Client: What is the target?

Consultant: It is flagellum biosynthesis repressor protein FlbT 1 from Alsobacter metallidurans, or possibly one domain of it.

Target sequence: MRVDAGEVPVSFVLELKHHEVAYVGRAVLRNEGDRARITIDGHVPILREKEFMDPLTAKSPAENLYVAIQEMYLSGSDDAAGDFFSASRKLLSSLPHAQEPVSQLTNLVLTQEMSKALKVARTLIHLEGKSA

Client: Where does this 74-residue minibinder sit on it?

Starting binder: MSEKERMKELAKLMEKLLLSKTGDNIPFNLSDFEDELDEIAPSGSPRTKRFLSKFIDFFKSEIEEAEKELKKLQ

Modelled complex:
């Protein structure tokens, strides 16, 4: 797994309920026992179960944007970059006031601040839902 | 201009280029973007450079698609 500069610099504490998962890079971590508390040291991309968006369920431009960033974050690969640009254009066309947040997202991806980029993308999903 | 400021300006240019198709008469100029990339290349991370290369590929793919559609009309 490749980790670019700018990933989480400190210990990450992960609490998992029975059968709850977390996504750690290319791996899925599943708790088979009672509630667990795990410390992860290192620079590795992590998403909790509720932060992960199933790519098969993403429908809207903002959701597709989220999934593209998620793929680039977890994989360390830019193979989803085309999907990112396509979703950005569709979002800008359908949501006229998304220009500033999309510019912010692009800047965050350029500087490899993927965790922050996902947070901005989540707010865009909410904004998109309000205008529907 | 600092690297951080250059990245913000680059992000704005990328957004402007993504919007160029939606009714703005600003022509796409891939050569100008490549010149901007060359100015930041010594300071940019390898991943940042690969992401920017994917941006260029995105527009090249659109040009190829448009040429294909034009041939259908002939």
């Amino acid at each position: 797994m490749r980790v670019d500069a700018g990933e989480v610099p400190v210990s990450f504490v992960l609490e998992l309920k029975h059968h709850e998962v977390a996504y750690v890079g290319r791996a899925v971590l599943r708790n088979e026992g009672d509630r667990a508390r795990i410390t992860i040291d290192g620079h590795v991309p992590i998403l909790r179960e509720k932060e992960f968006m199933d790519p098969l369920t993403a429908k809207s431009p903002a959701e597709n944007l989220y999934v593209a960033i998620q793929e680039m974050y977890l994989s360390g690969s830019d193979d989803a970059a085309g999907d990112f640009f396509s979703a950005s254009r569709k979002l800008l066309s359908s949501l006229p006031h998304a220009q500033e947040p999309v510019s912010q997202l692009t800047n965050l991806v350029l500087t490899q601040e993927m965790s922050k980029a996902l947070k901005v993308a989540r707010t865009l999903i909410h904004l998109e839902g309000k205008s529907a | 201009m600092s690297e951080k400021e250059r990245m913000k300006e680059l992000a704005k240019l990328m957004e402007k280029l993504l919007l160029s198709k939606t009714g703005d008469n600003i022509p796409f100029n891939l050569s100008d973007f490549e010149d901007e990339l060359d100015e930041i290349a010594p300071s940019g991370s390898p991943r940042t450079k690969r992401f920017l290369s994917k941006f260029i590929d995105f527009f090249k793919s659109e040009i190829e698609e448009a040429e294909k559609e034009l041939k259908k009309l002939q």

Consultant: Its helices 1 and 3 lie against a mostly helical surface. The target offers hydrophobic side chains there, including F85, L92 and L110, and charged ones at D78, D79 and R89. The structures are computed rather than measured, and every effect comes from comparing modelled interfaces. Each design is judged against the template, meaning the best design so far.

Client: What does L18E do? In helix 1, the binder's L18 rests on the target's F85 and hydrogen-bonds through its backbone to R89.

Consultant: It is predicted to be strongly deleterious. The model cannot place this binder with confidence, so new contacts are unknown. A charged carboxylate is probably a poor partner for the F85 ring, even with an arginine nearby.

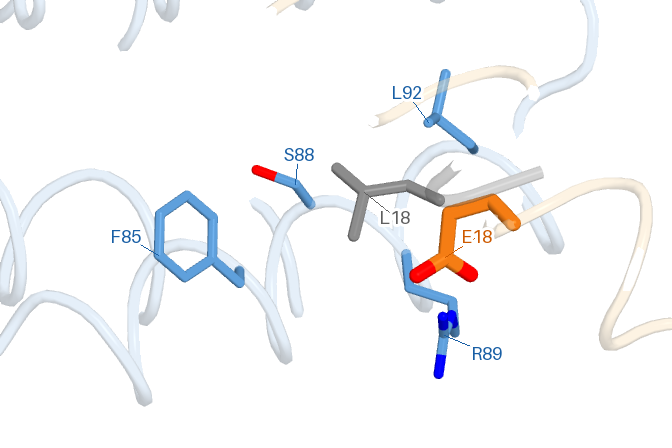
L18E, superimposed on the starting pose, near F85 and R89; close-ups show old side chains in gray, new ones in orange and target residues in blue. The close-ups each come from a single predicted structure, whose polar contacts are dashed; only those that persist from model to model count as bonds in the text.

Client: What about E15T with R47A? E15 touches the target's L92, Q99 and S103. R47, in helix 3, forms a salt bridge with D78 and hydrogen bonds to Q112 and the M72 and S77 backbones.

Consultant: The pair is predicted to boost binding and becomes the template. T15 meets Q99, V102 and S103, while A47 keeps only Q112. The binder's R50 now pairs with D78, perhaps compensating for R47, and the backbones of its L17 and S20 bond to R89. Neither mutation can be credited alone.

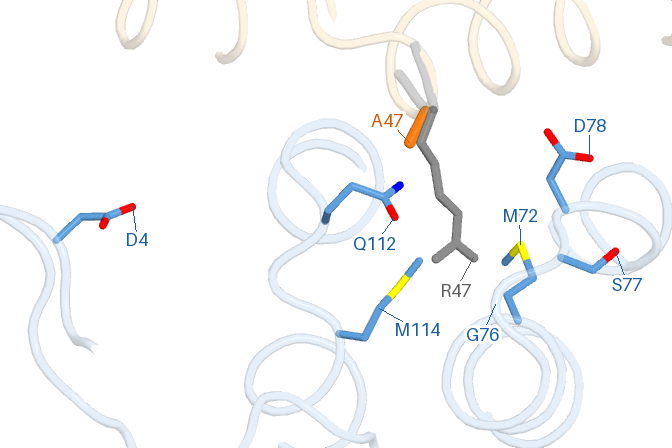
R47A with the target's M72, S77, D78 and Q112.

Client: And T48V with R50E? T48 touches the target's L110 and hydrogen-bonds to its backbone, and R50 has that salt bridge to D78.

Consultant: Together they are predicted to be neutral, so the template stays. V48 keeps the L110 packing without the hydrogen bond, and E50 puts a negative charge beside D78. Both polar interactions seem dispensable, though the two effects could offset each other.

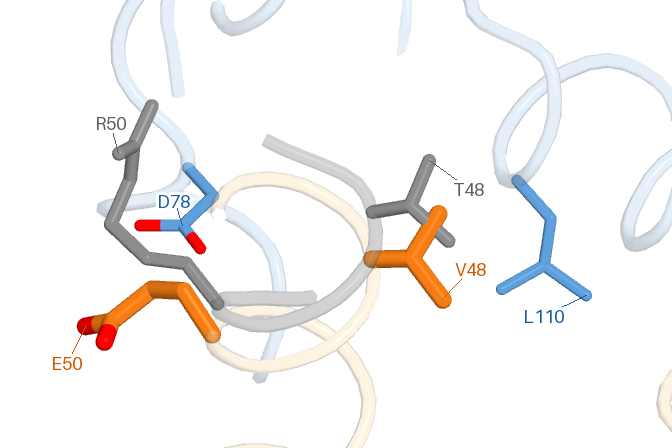
T48V and R50E with the target's L110 and D78.

Client: How do T15A and L18I fare? T15 lies against the target's Q99, V102 and S103, and L18 against F85, with its backbone bonded to R89.

Consultant: The calculation disfavors them. A15 reaches only S103. I18 keeps the backbone bond and touches S88 and R89, but leaves F85. Thinner hydrophobic packing at either position could be responsible.

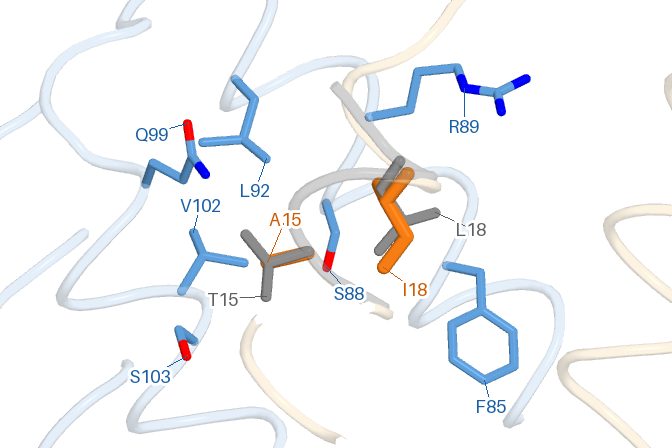
T15A and L18I with the target's F85, R89, V102 and S103.

Client: What happens with F51M and F55N in helix 3? F51 sits among the target's M72, A81, F84, F85, V109 and L110, and F55 touches F85.

Consultant: This is expected to hurt badly, and no reliable binding arrangement emerges. A flexible methionine and a small polar asparagine probably cannot cover that hydrophobic patch as the rings do, though their separate costs are unknown.

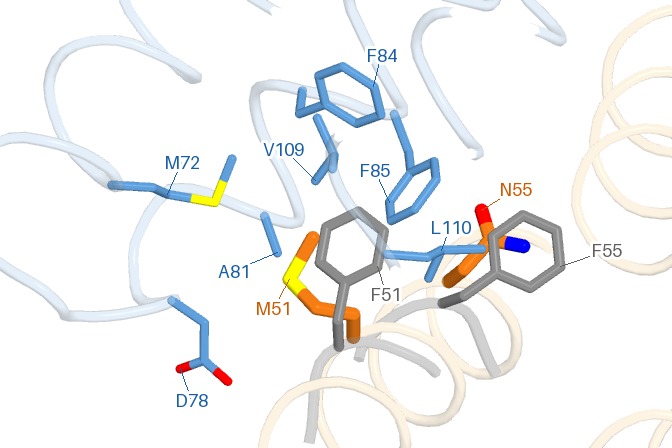
F51M and F55N with the target's M72, F84, F85 and L110.

Client: Take R50K with L52I, where R50 pairs with the target's D78 and L52 contacts L110.

Consultant: The predicted effect is neutral. K50 touches D78 without a salt bridge, and I52 still meets L110. Both mutations preserve the general chemistry, which may explain the tolerance.

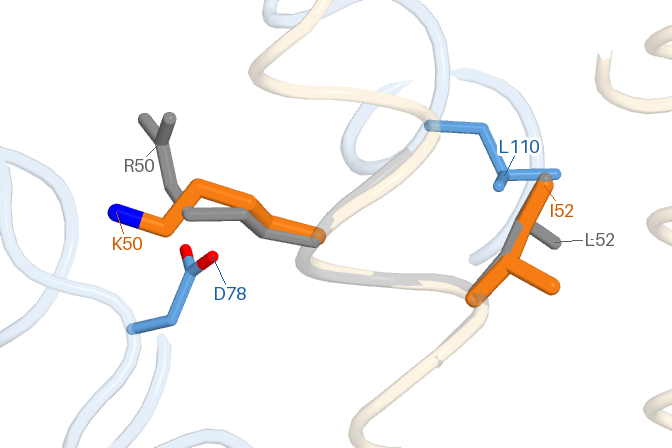
R50K and L52I with the target's D78 and L110.

Client: What about A66L? That helix 3 alanine has no lasting contact with the target.

Consultant: It is expected neither to help nor to hurt. Leucine finds no steady partner either, so its extra bulk apparently adds nothing to the interface.

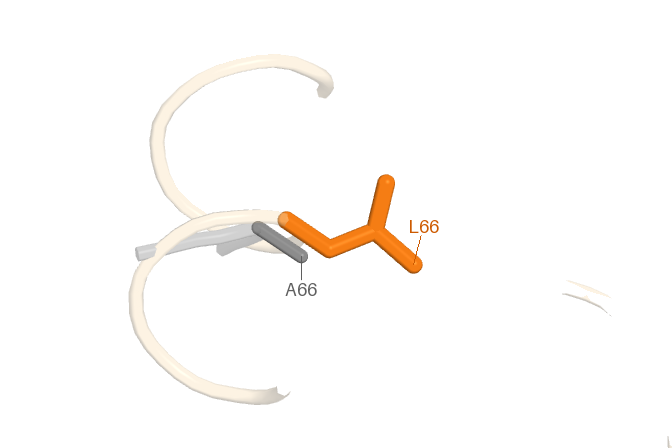
A66L, with no target residue close enough to show.

Client: And L18N, replacing the leucine that leans on the target's F85 and bonds through its backbone to R89?

Consultant: It is computed to be unfavorable. N18 hydrogen-bonds to R89 and the F85 backbone, but the binder's L17 and S20 lose their bonds to R89. Taken with the glutamate and isoleucine designs, this suggests that leucine's nonpolar fit against F85 matters more than added polar contacts.

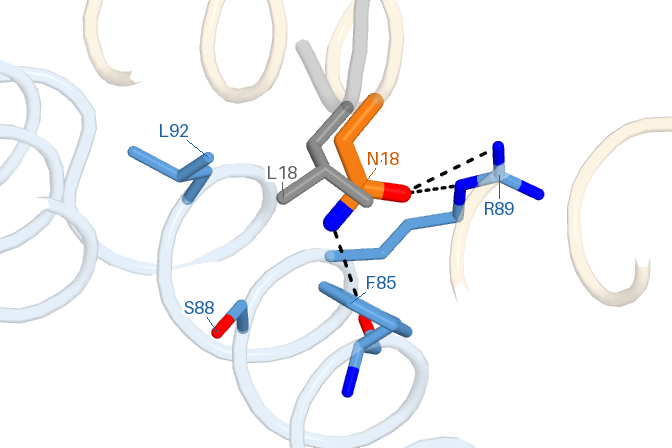
L18N with the target's F85, S88, R89 and L92.

Client: How about T15V with K54N? T15 contacts the target's Q99, V102 and S103. K54, in helix 3, touches A81 and makes a salt bridge with D78.

Consultant: These come out neutral in the prediction and are not kept. V15 meets L92, V102 and S103, while N54 hydrogen-bonds to D78 and still touches A81. Valine resembles threonine in shape, and the hydrogen bond may stand in for the salt bridge.

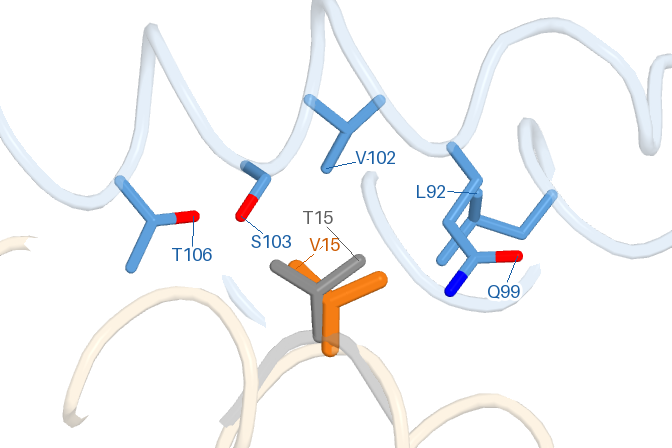
T15V with the target's L92, Q99, V102 and S103.

Client: What does L10I do? In the template, this helix 1 leucine makes no consistent target contact.

Consultant: It is predicted to boost binding greatly, and the template now carries it along with E15T and R47A. I10 packs against the target's L110. The binder's L18 gains S88 and R89, and F58 regains R89, although M14 leaves F85. Isoleucine's branching may seat the helix better. Leucine also reaches L110 in some earlier designs, so that contact alone does not explain the gain.

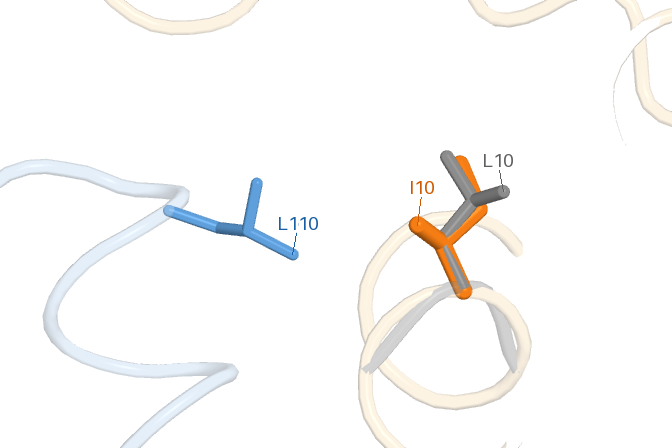
L10I with the target's L110.

Client: What about K21L, in the loop after helix 1, together with A66L? Neither original residue steadily touches the target.

Consultant: The combination is predicted to diminish binding. L21 lies against the target's R89 and bonds to it through its backbone, and L66 grazes it. Meanwhile the binder's L18 loses F85, S88 and its R89 bond. Since A66L alone is neutral on the earlier template, K21L is the likelier cause, perhaps by displacing L18.

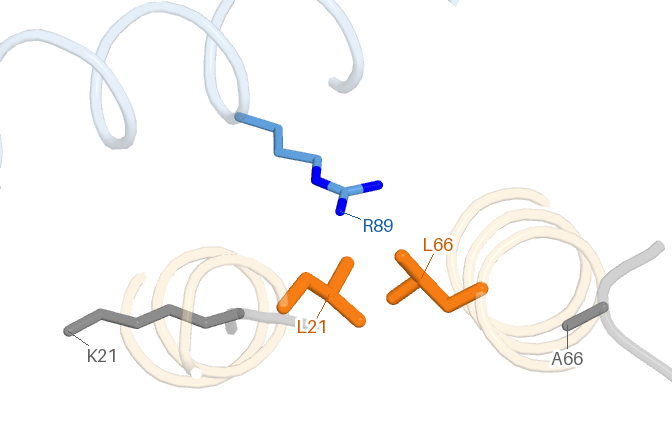
K21L and A66L with the target's R89.

Client: And K72A, near the end of helix 3, where the lysine has no stable target contact?

Consultant: The calculation shows no real preference. Alanine makes no steady contact either, as expected for a position outside the interface.

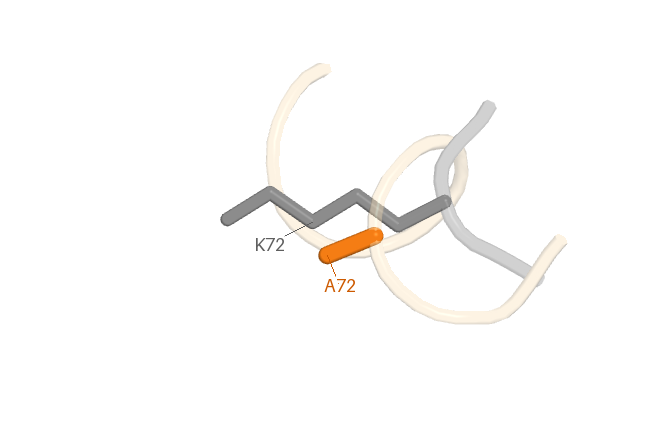
K72A, with no target residue within drawing range.

Client: E9R reverses a charge in helix 1, at a residue with no regular partner on the target. What follows?

Consultant: It is predicted to be neutral, leaving the template unchanged. R9 also stays unpaired, so the charge here seems to matter little.

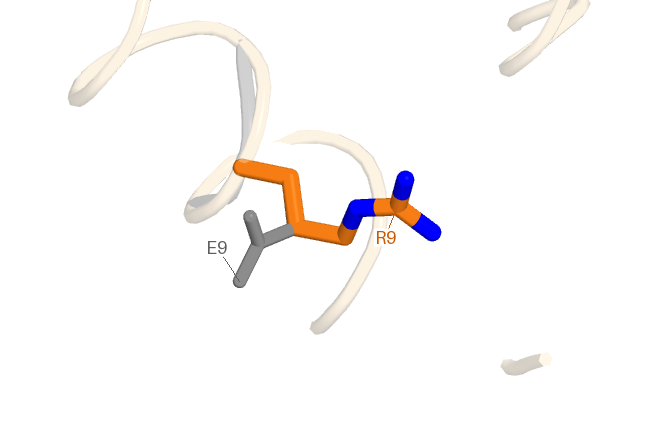
E9R, with no target residue near enough to appear.

Client: How does M14I fare? This helix 1 methionine lies on the target's T106 and L110.

Consultant: It is strongly disfavored by the calculation. I14 keeps T106 but loses L110, and the binder's L18 and S20 lose their backbone bonds to R89. The shorter, branched side chain probably cannot match methionine's reach, and the helix may shift as a result.

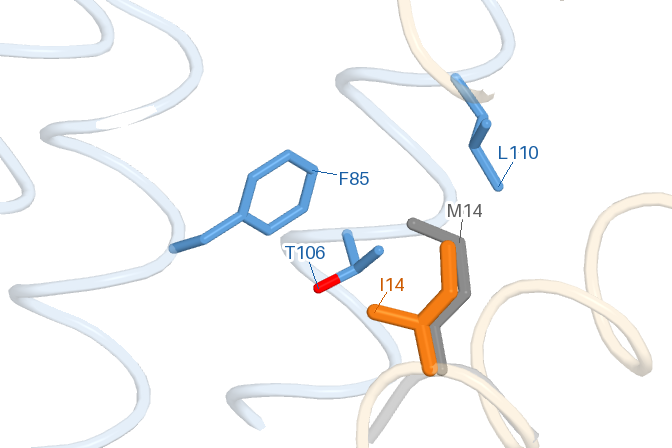
M14I with the target's F85, T106 and L110.

Client: What about A47L with T48S? A47 touches the target's Q112, while T48 packs against L110 and bonds to its backbone.

Consultant: They are computed to be highly unfavorable. L47 contacts D78 and Q112. S48 keeps the hydrogen bond but loses the L110 packing, as does the binder's M14. The earlier valine design keeps the packing without the bond and is neutral, hinting that threonine's methyl group matters more than its hydroxyl. A bulky leucine beside charged D78 could also be to blame.

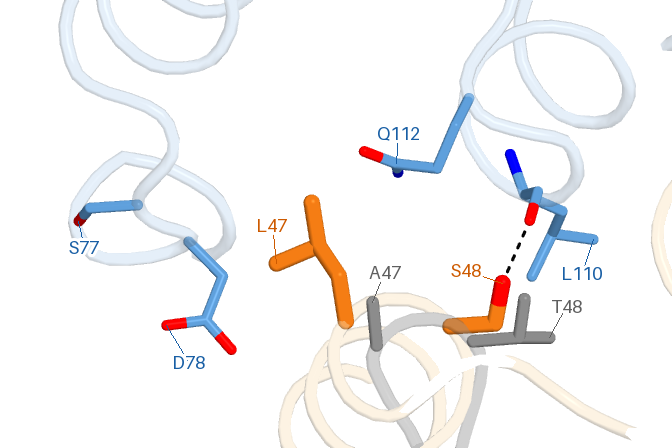
A47L and T48S with the target's D78, L110 and Q112.

Client: And M7L with E62S? M7, in helix 1, rests on the target's T111. E62, in helix 3, forms a salt bridge with R89.

Consultant: A large drop in binding is predicted. L7 only brushes N107, L110 and T111, and the binder's I10 loses L110. S62 offers R89 a hydrogen bond in place of the charge pair, and L18 loses its bond to R89. Loosening at either end of the interface could account for it.

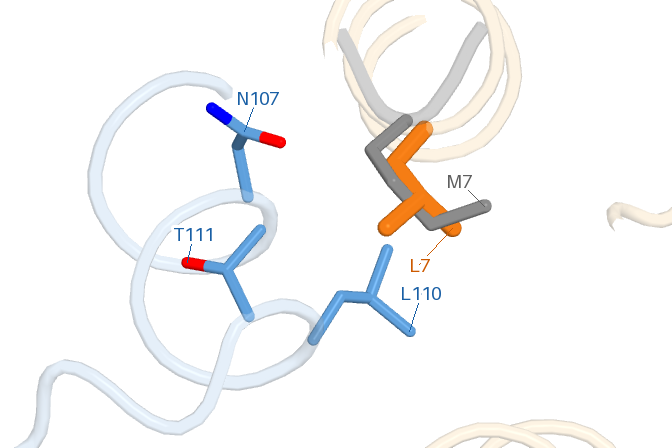
M7L with the target's N107, L110 and T111.

Client: What about D38K with E62S? D38, in helix 2, has no persistent target contact, and E62 pairs with the target's R89.

Consultant: This pair is expected to hurt severely. K38 gains no partner, S62 again hydrogen-bonds to R89, and the binder's L18 loses F85, S88 and its R89 bond. Both designs containing E62S fare poorly, which points to the lost salt bridge, although that mutation never appears alone.

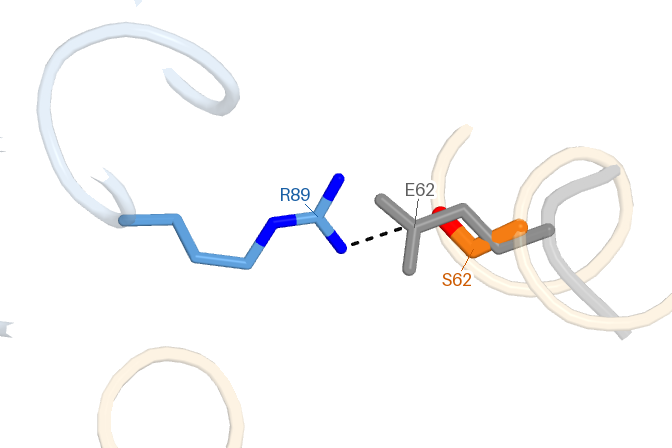
E62S with the target's R89.

Client: Which design is best overall?

Consultant: The one carrying L10I, E15T and R47A. It has a confidently modelled interface and is predicted to bind far better than the starting design.

Final binder: MSEKERMKEIAKLMTKLLLSKTGDNIPFNLSDFEDELDEIAPSGSPATKRFLSKFIDFFKSEIEEAEKELKKLQ

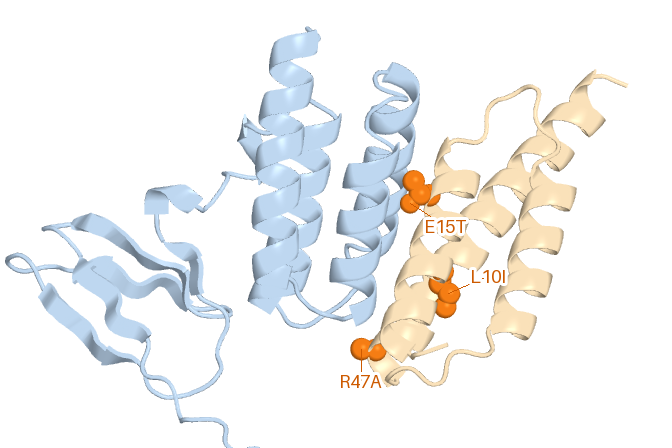
The final complex, with the target in pale blue, the binder in pale orange and side chains changed from the start as orange spheres.

Client: So what does this target want from a binder?

Consultant: The predictions favor well-fitted hydrophobic packing around the target's F85 and L110. On binder helix 1, that means isoleucine at 10, methionine at 14 and leucine at 18. Threonine or valine suits 15, and methionine is the safer choice at 7. On helix 3, they favor the aromatic pair F51 and F55, alanine at 47, and threonine or valine at 48.

Among the charges, E62 opposite the target's R89 looks worth keeping, along with L18's backbone bond to that arginine. The salt bridges from binder positions 50 and 54 appear replaceable, and single mutations at 9, 66 and 72 change little.

The predictions argue against polar residues at 18 and isoleucine at 14. From paired mutations, they also caution against giving up the rings at 51 and 55, placing leucine at 21 or 47, and shrinking 48 or 62 to serine.